The target is a VOC family protein from Pseudomonadota.

Target sequence: MHKSRLAAFVIDNQVDDIEEANQFWERALGMPCRRSDDEWAERYASLEAPASQPQMLIQKVSHPSRIHMDIETDNIDAEVQRLLELGAIVVERFPRWVVMEAPTKHRFCVVHPQRSDFDSSEDVNCWN

Starting antibody Fv, with heavy (HC) and light (LC) chains each numbered sequentially: VH: QVQLQESGPGLVKPSQTLSLTCSFSGFSLTPYLTELGWIRQPSGKGLEWLAYIVAFGLTYYNPSLKSRLTISKDTSKNQVSLKITSVTAADTAVYFCARDDLRDSEYWGQGTLVTVSS VL: DIQMTQSTSSLSASVGDRVTITCRASQRIGRELAWYQQKPGKAVKLLIYYASYLQSGVPSRFSGSGSGTDYTLTISSLQQEDFATYFCQQVASQYLTFGQGTKLEIK

The predicted pose of the binder on its target:
């Protein structure tokens, strides 16, 4: 038995300057964009989404633009196994998270909990 | 380059609150996937994770210690703090802070010794 | 939660020896296991993740294996700098538990 849910949408932008993406998505979604004041600002930003919604992130990438999802879970092994049974495959493993690909060819990540209400929310799925 | 340094009181009396600070540089807590946490090691014993916090303020605590632990962050100072209430001799340990970026490598500080003694 | 057991608390060996350190999980962890090296006065160092993947910058004499509940770290030809304490850690659960450690000492 373990829990999981959609944690975030990550907007992957194939751009030379991430600020182009930051400005567009902030205005398009009506979500203030938070930029770090260090080297990470060149590759990442976040959008201030309401707490009732998944997190929204902006990433600068070298591949064609797309959106990928992050799934948060309290047990990475159990969630990966569940997703394998649904027809996903593992693309790459990192020390504490996994990149997977759906049968539809969409990449997504399986991560430890990232949203503040993971333990208390009724929206978190429980799996047997 | 990523650097983490723990600071603490060195000596704490039983029943007091232990306060620890991790100061870091070379990264920011604003990236979505960064986790910062505390681990301790009593002398001659194993490692015990205590708590971690992610960039958006989500906190996780070791269930056996949860009622005594508080982790917090101060992004303006690049610091993460841990408080442990009602300390006893069992809380004597070297305390480490560690950073794990879900898209990067894991880093640990050098550790700081805290002794709980009368 | 998931308990990690390293049955050997200390192990004596000589330079050039092949050394194997074991770790057992209280339930299956699907190879979501890391190995760390700890030397006095040094930062703890990640060696192996996902049971067998070598972390960047770690010498190839280190290797990991195992599945299910039983995992091993192997040092193929022990060097002077390898005398340290080695910990396993499960990362399947968000409650990241460690083994007790195995101290590798000079014989």

All structures and effects on binding here come from computation, not from measurement.

## Variant 1

What does HC E35D + F56I do to the starting design?

Result: Predicted affinity falls. The changes shorten an acid in CDR-H1 and remove an aromatic ring from CDR-H2. Neither design is placed reliably on the target, so contacts cannot explain the loss. The start remains the baseline.

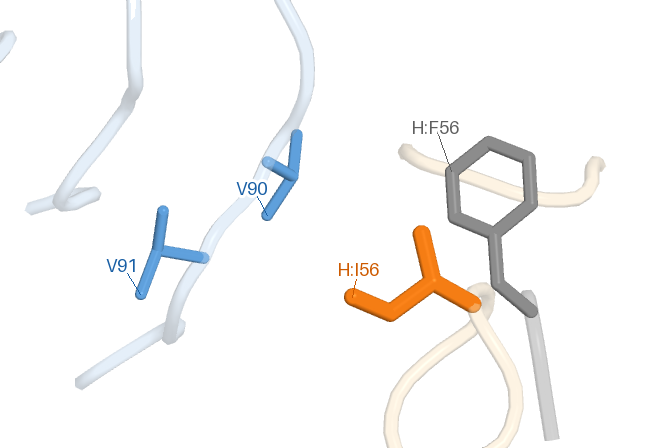
HC F56I near target V90 and V91, with the old binder overlaid on the new pose (old side chain gray, new orange, target blue). In every panel, a dashed line is a polar contact in that particular model; the text goes by what most predictions agree on, which may be fewer bonds.

## Variant 2

How does HC F56S fare on its own?

Result: It comes out behind in the prediction. A small, polar serine replaces the ring, and the binding pose is still uncertain.

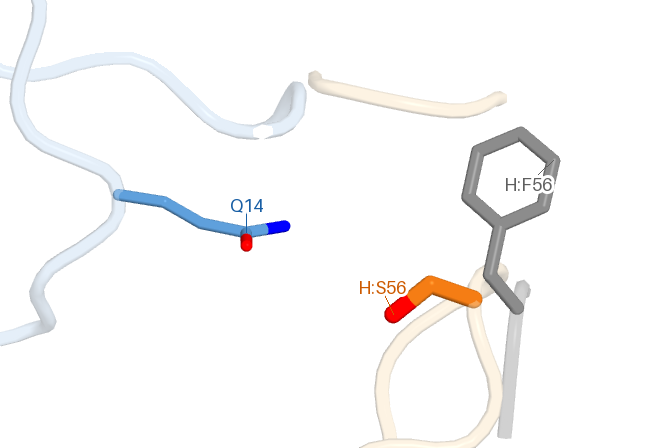
HC F56S near target Q14, with the old binder overlaid on the new pose.

## Variant 3

What about HC L33M + F56R?

Result: The pair is computed to be unfavorable. A flexible methionine in CDR-H1 and a positive charge in CDR-H2 yield no dependable pose to interpret.

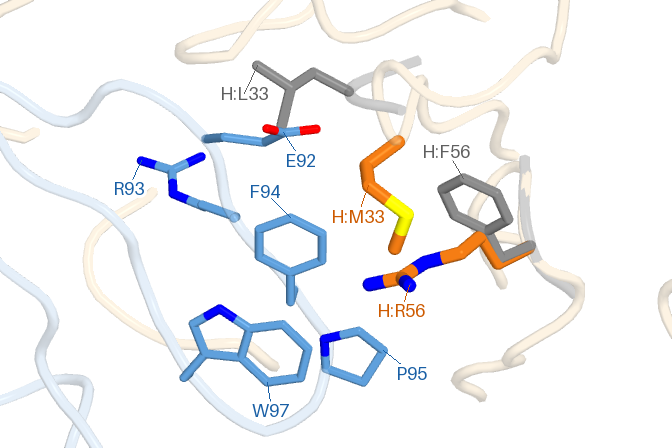
HC L33M + F56R near target E92 to P95 and W97, with the old binder overlaid on the new pose.

## Variant 4

How does LC Y53S affect binding?

Result: It is predicted to be deleterious. CDR-L2 loses a ring while keeping a hydroxyl, but the complex is too uncertain to show why that matters.

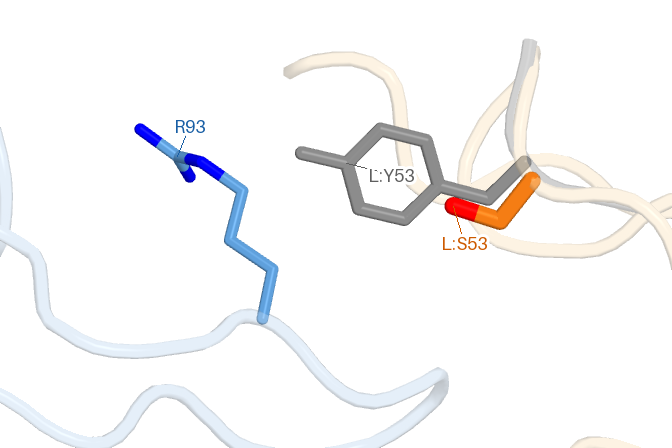
LC Y53S beside target R93.

## Variant 5

What happens with HC L33G?

Result: Predicted affinity falls. Removing this CDR-H1 side chain leaves the pose unresolved, and the start is still the baseline.

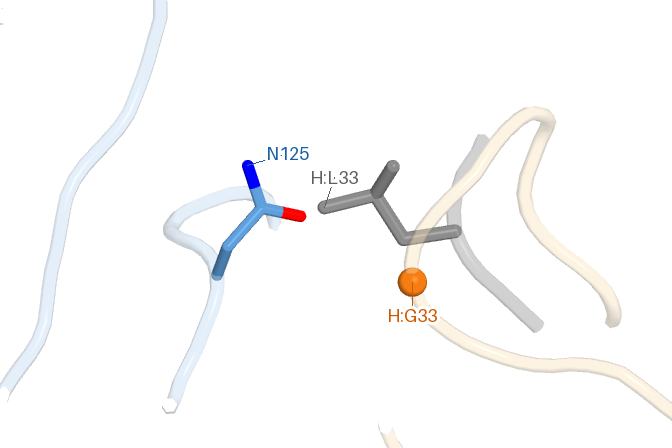
HC L33G near target N125, with the old binder overlaid on the new pose.

## Variant 6

How does HC P31R + F56S compare?

Result: It comes out far ahead in the prediction and becomes the baseline. A credible pose now emerges. HC R31, in CDR-H1, rests against target S36 and W40, while HC S56 hydrogen-bonds to the backbone of target Q114 and contacts S116.

Since F56S alone falls behind, the gain appears to need R31, whether or not serine helps. Arginine's long side chain can lie along a tryptophan ring, and losing proline may free the loop to adjust.

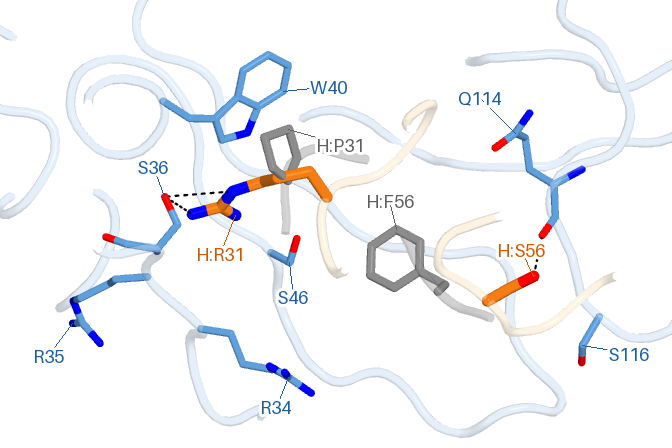
HC P31R + F56S among target residues including S36, W40, Q114 and S116.

## Variant 7

What is the effect of LC Y53F?

Result: It is predicted to be neutral and is not kept. Either ring only grazes target R93, which suggests that the hydroxyl contributes little.

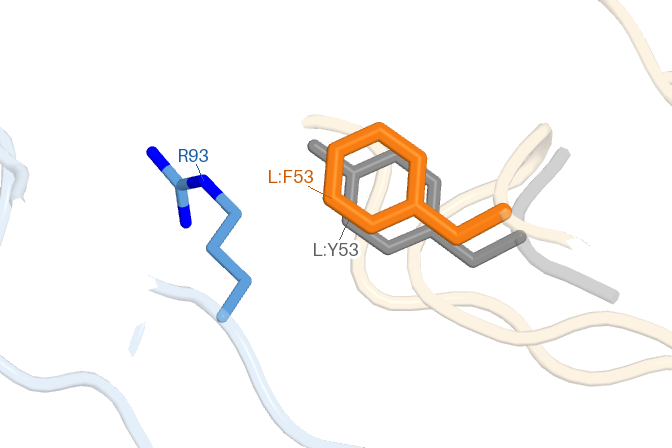
LC Y53F beside target R93.

## Variant 8

Where does LC Y53Q + Q89Y land?

Result: Predicted affinity rises, and both changes join the baseline. LC Q53 brushes target R93 as tyrosine does, and LC position 89, in CDR-L3, has no consistent target contact before or after.

Elsewhere, HC D104 gains a hydrogen bond to target W40, and LC R28 settles against target D77. However, two salt bridges disappear (HC E106 to target R96, LC E32 to target R93), and LC R31 nears the like-charged target R93. These mixed shifts neither explain the gain nor assign it to one change.

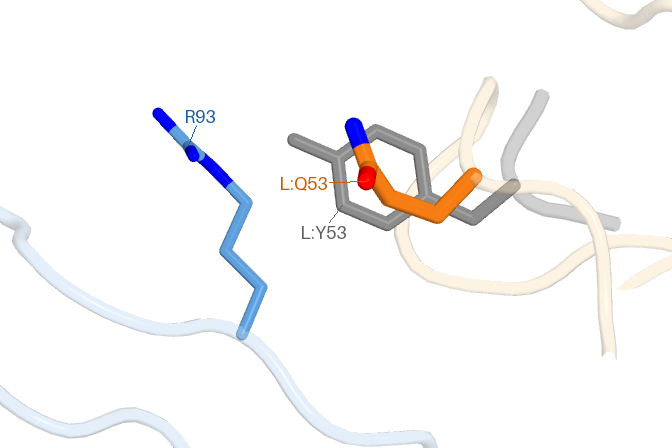
LC Y53Q beside target R93.

## Variant 9

What follows from HC R103V + LC G30H?

Result: The combination is computed to be unfavorable. In CDR-H3, arginine's contact with target W97 gives way to valine's with W40, and HC D104 loses its hydrogen bond to that W40. In CDR-L1, H30 hydrogen-bonds to target D77, which glycine hardly reaches, but LC R28 loses its salt bridge and packing there. These losses may outweigh the gains, which include a restored salt bridge from LC E32 to target R93.

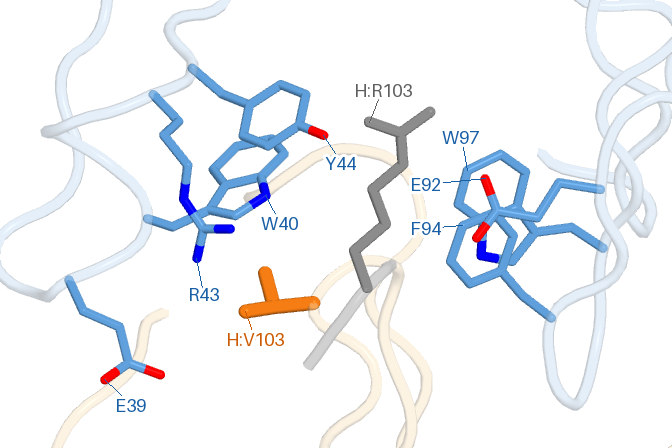
HC R103V among target residues including W40, Y44 and W97.

## Variant 10

How does HC Y60R + LC Y49R perform?

Result: It comes out behind in the prediction. HC R60, in CDR-H2, stays against target P113 but trades tyrosine's packing and hydrogen bond with D119 for a salt bridge. In the framework, LC R49 keeps contact with target P95 and loses F94. Flat rings plausibly suit these proline-containing patches better, though neither change is tested alone.

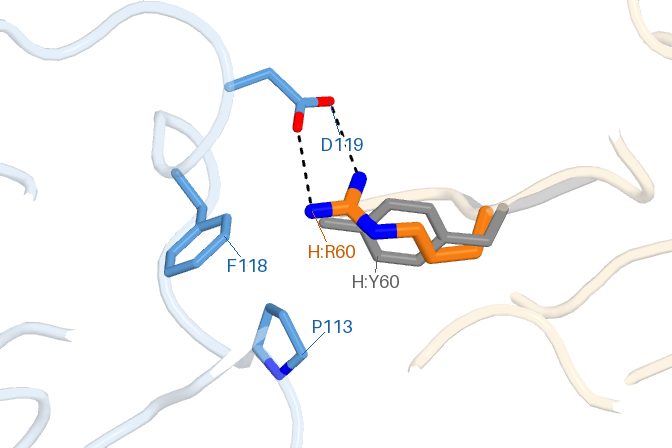
HC Y60R with target P113, F118 and D119.

## Variant 11

What does LC G30T + S93H do?

Result: Predicted affinity falls sharply. LC T30 gains a hydrogen bond to target D77, while LC R28 loses its hold on target D77 and Q81. In CDR-L3, H93 gives up serine's faint contacts with target D74 and H112. As in variant 9, a side chain at LC position 30 may displace R28.

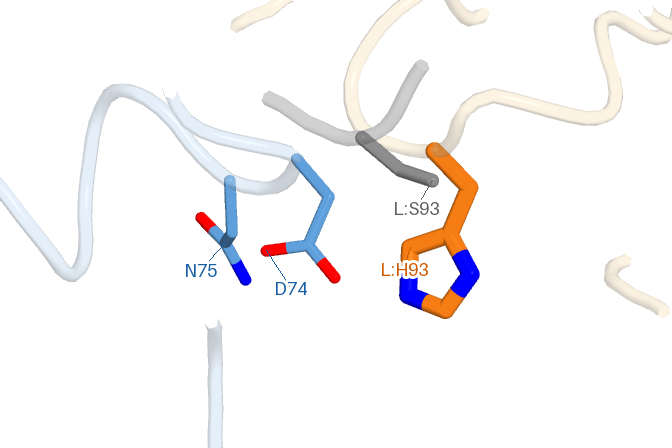
LC S93H near target D74 and N75.

## Variant 12

What about HC S28I + LC Y49A?

Result: The pair is predicted to be deleterious. HC I28, in CDR-H1, keeps the backbone hydrogen bond to target D38 and adds contact with S36. LC A49 still meets target P95 but not F94, and HC L33 loses its backbone hydrogen bond to target Q114. The missing ring is again a plausible cost.

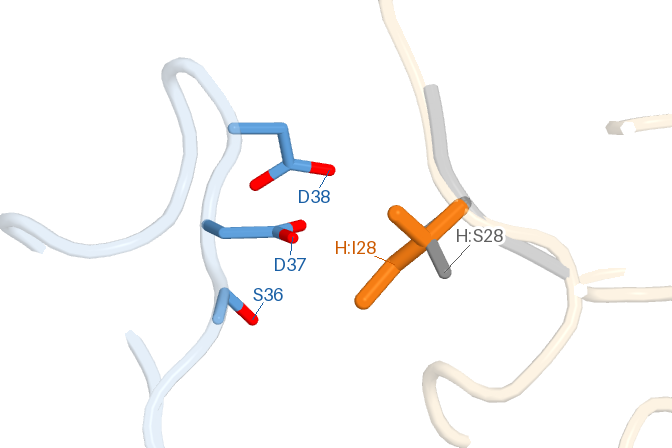
HC S28I beside target S36, D37 and D38.

## Variant 13

How does HC L58I + L102T fare?

Result: It comes out far behind in the prediction. Both positions keep their partners: target P113 and S116 for HC 58 in CDR-H2, and target W97 for HC 102 in CDR-H3. Yet HC Y60 loses target D119, and HC D104 loses its hydrogen bond to target W40. Both new side chains branch close to the backbone, which may shift their loops.

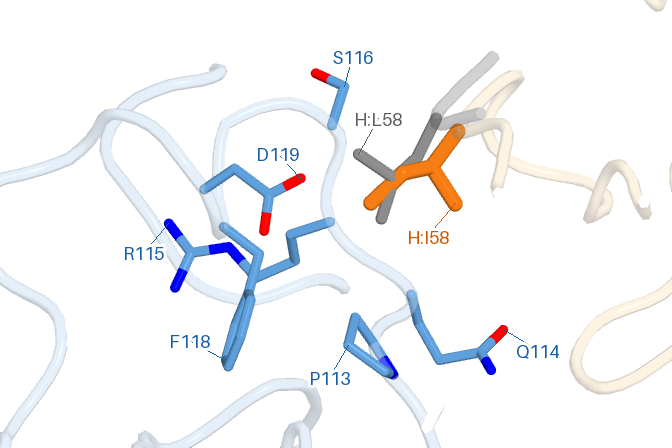
HC L58I among target residues including P113, S116 and D119.

## Variant 14

What happens with HC E35Q + LC Y49V?

Result: It is computed to be strongly unfavorable, and the pose becomes unreliable. In the baseline, HC E35 forms a salt bridge with target R96 and a hydrogen bond with Q114, while LC Y49 covers target F94 and P95. Removing both charge and ring probably takes two anchors from the same target segment.

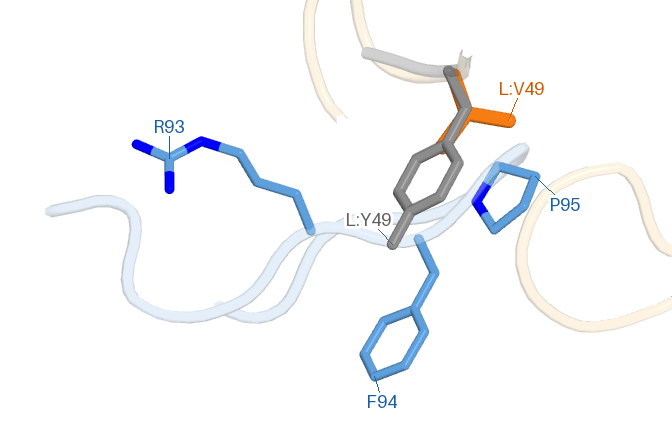
LC Y49V near target R93, F94 and P95, with the variant overlaid on the earlier pose.

## Variant 15

What does HC L33G do on the current baseline?

Result: Predicted affinity rises, and the change is kept. Glycine gives up leucine's packing against target V111 and Q114 but retains the backbone hydrogen bond to Q114. LC R31 also no longer sits close to target R93, so the gain may reflect an easier fit with less repulsion. The same change falls behind in variant 5, so its benefit seems to depend on the changes adopted since.

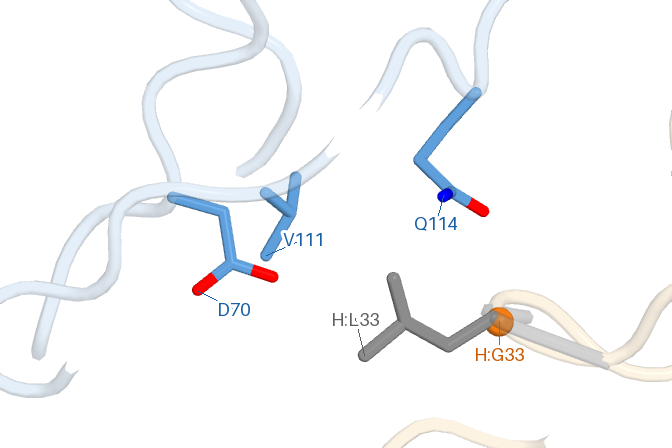
HC L33G with target D70, V111 and Q114.

## Variant 16

How does HC G33L + LC G30A compare?

Result: Predicted affinity falls steeply. HC L33 again lies against target V111 and Q114, but without the backbone hydrogen bond. LC A30 presses on target D77, and LC R28 loses its packing there. Undoing variant 15 probably explains part of the loss, and crowding at D77 may add to it.

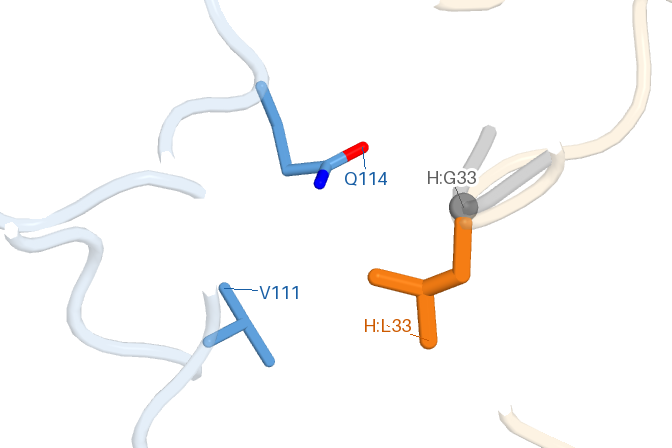
HC G33L beside target V111 and Q114.

## The final design

Which design leads overall?

Variant 15 comes out far ahead of the start in the prediction, with a confidently modelled interface. It carries HC P31R + L33G + F56S and LC Y53Q + Q89Y.

Final sequence: VH: QVQLQESGPGLVKPSQTLSLTCSFSGFSLTRYGTELGWIRQPSGKGLEWLAYIVASGLTYYNPSLKSRLTISKDTSKNQVSLKITSVTAADTAVYFCARDDLRDSEYWGQGTLVTVSS VL: DIQMTQSTSSLSASVGDRVTITCRASQRIGRELAWYQQKPGKAVKLLIYYASQLQSGVPSRFSGSGSGTDYTLTISSLQQEDFATYFCYQVASQYLTFGQGTKLEIK

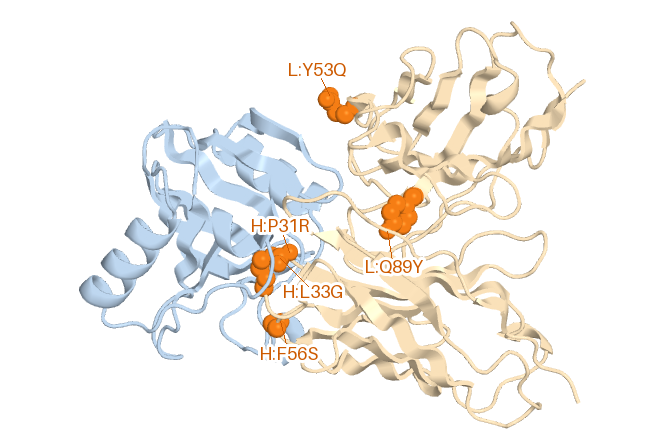
The final complex, with the target pale blue, the binder pale orange and side chains that differ from the start as orange spheres.

What does this target want from a binder?

The predictions favor complementary charges: acids at HC 35 and 100 for target R96, and arginines at HC 31 and LC 28 for target D38 and D77, respectively. They also favor tyrosines at HC 32, HC 60 and LC 49, facing target L57 and D70, P113 and D119, and F94 and P95 in turn. HC L102, R103 and D104 together cover the target's aromatic W40, Y44 and W97.

With HC R31 in place, small residues suit target Q114, which takes hydrogen bonds from HC S56 and the backbone of HC G33.

The predictions disfavor adding a side chain at LC 30, removing the ring at LC 49, altering HC E35, or branching near the backbone at HC 58 and 102. Each of these cautions rests on paired changes, so the cost of any one alone is uncertain.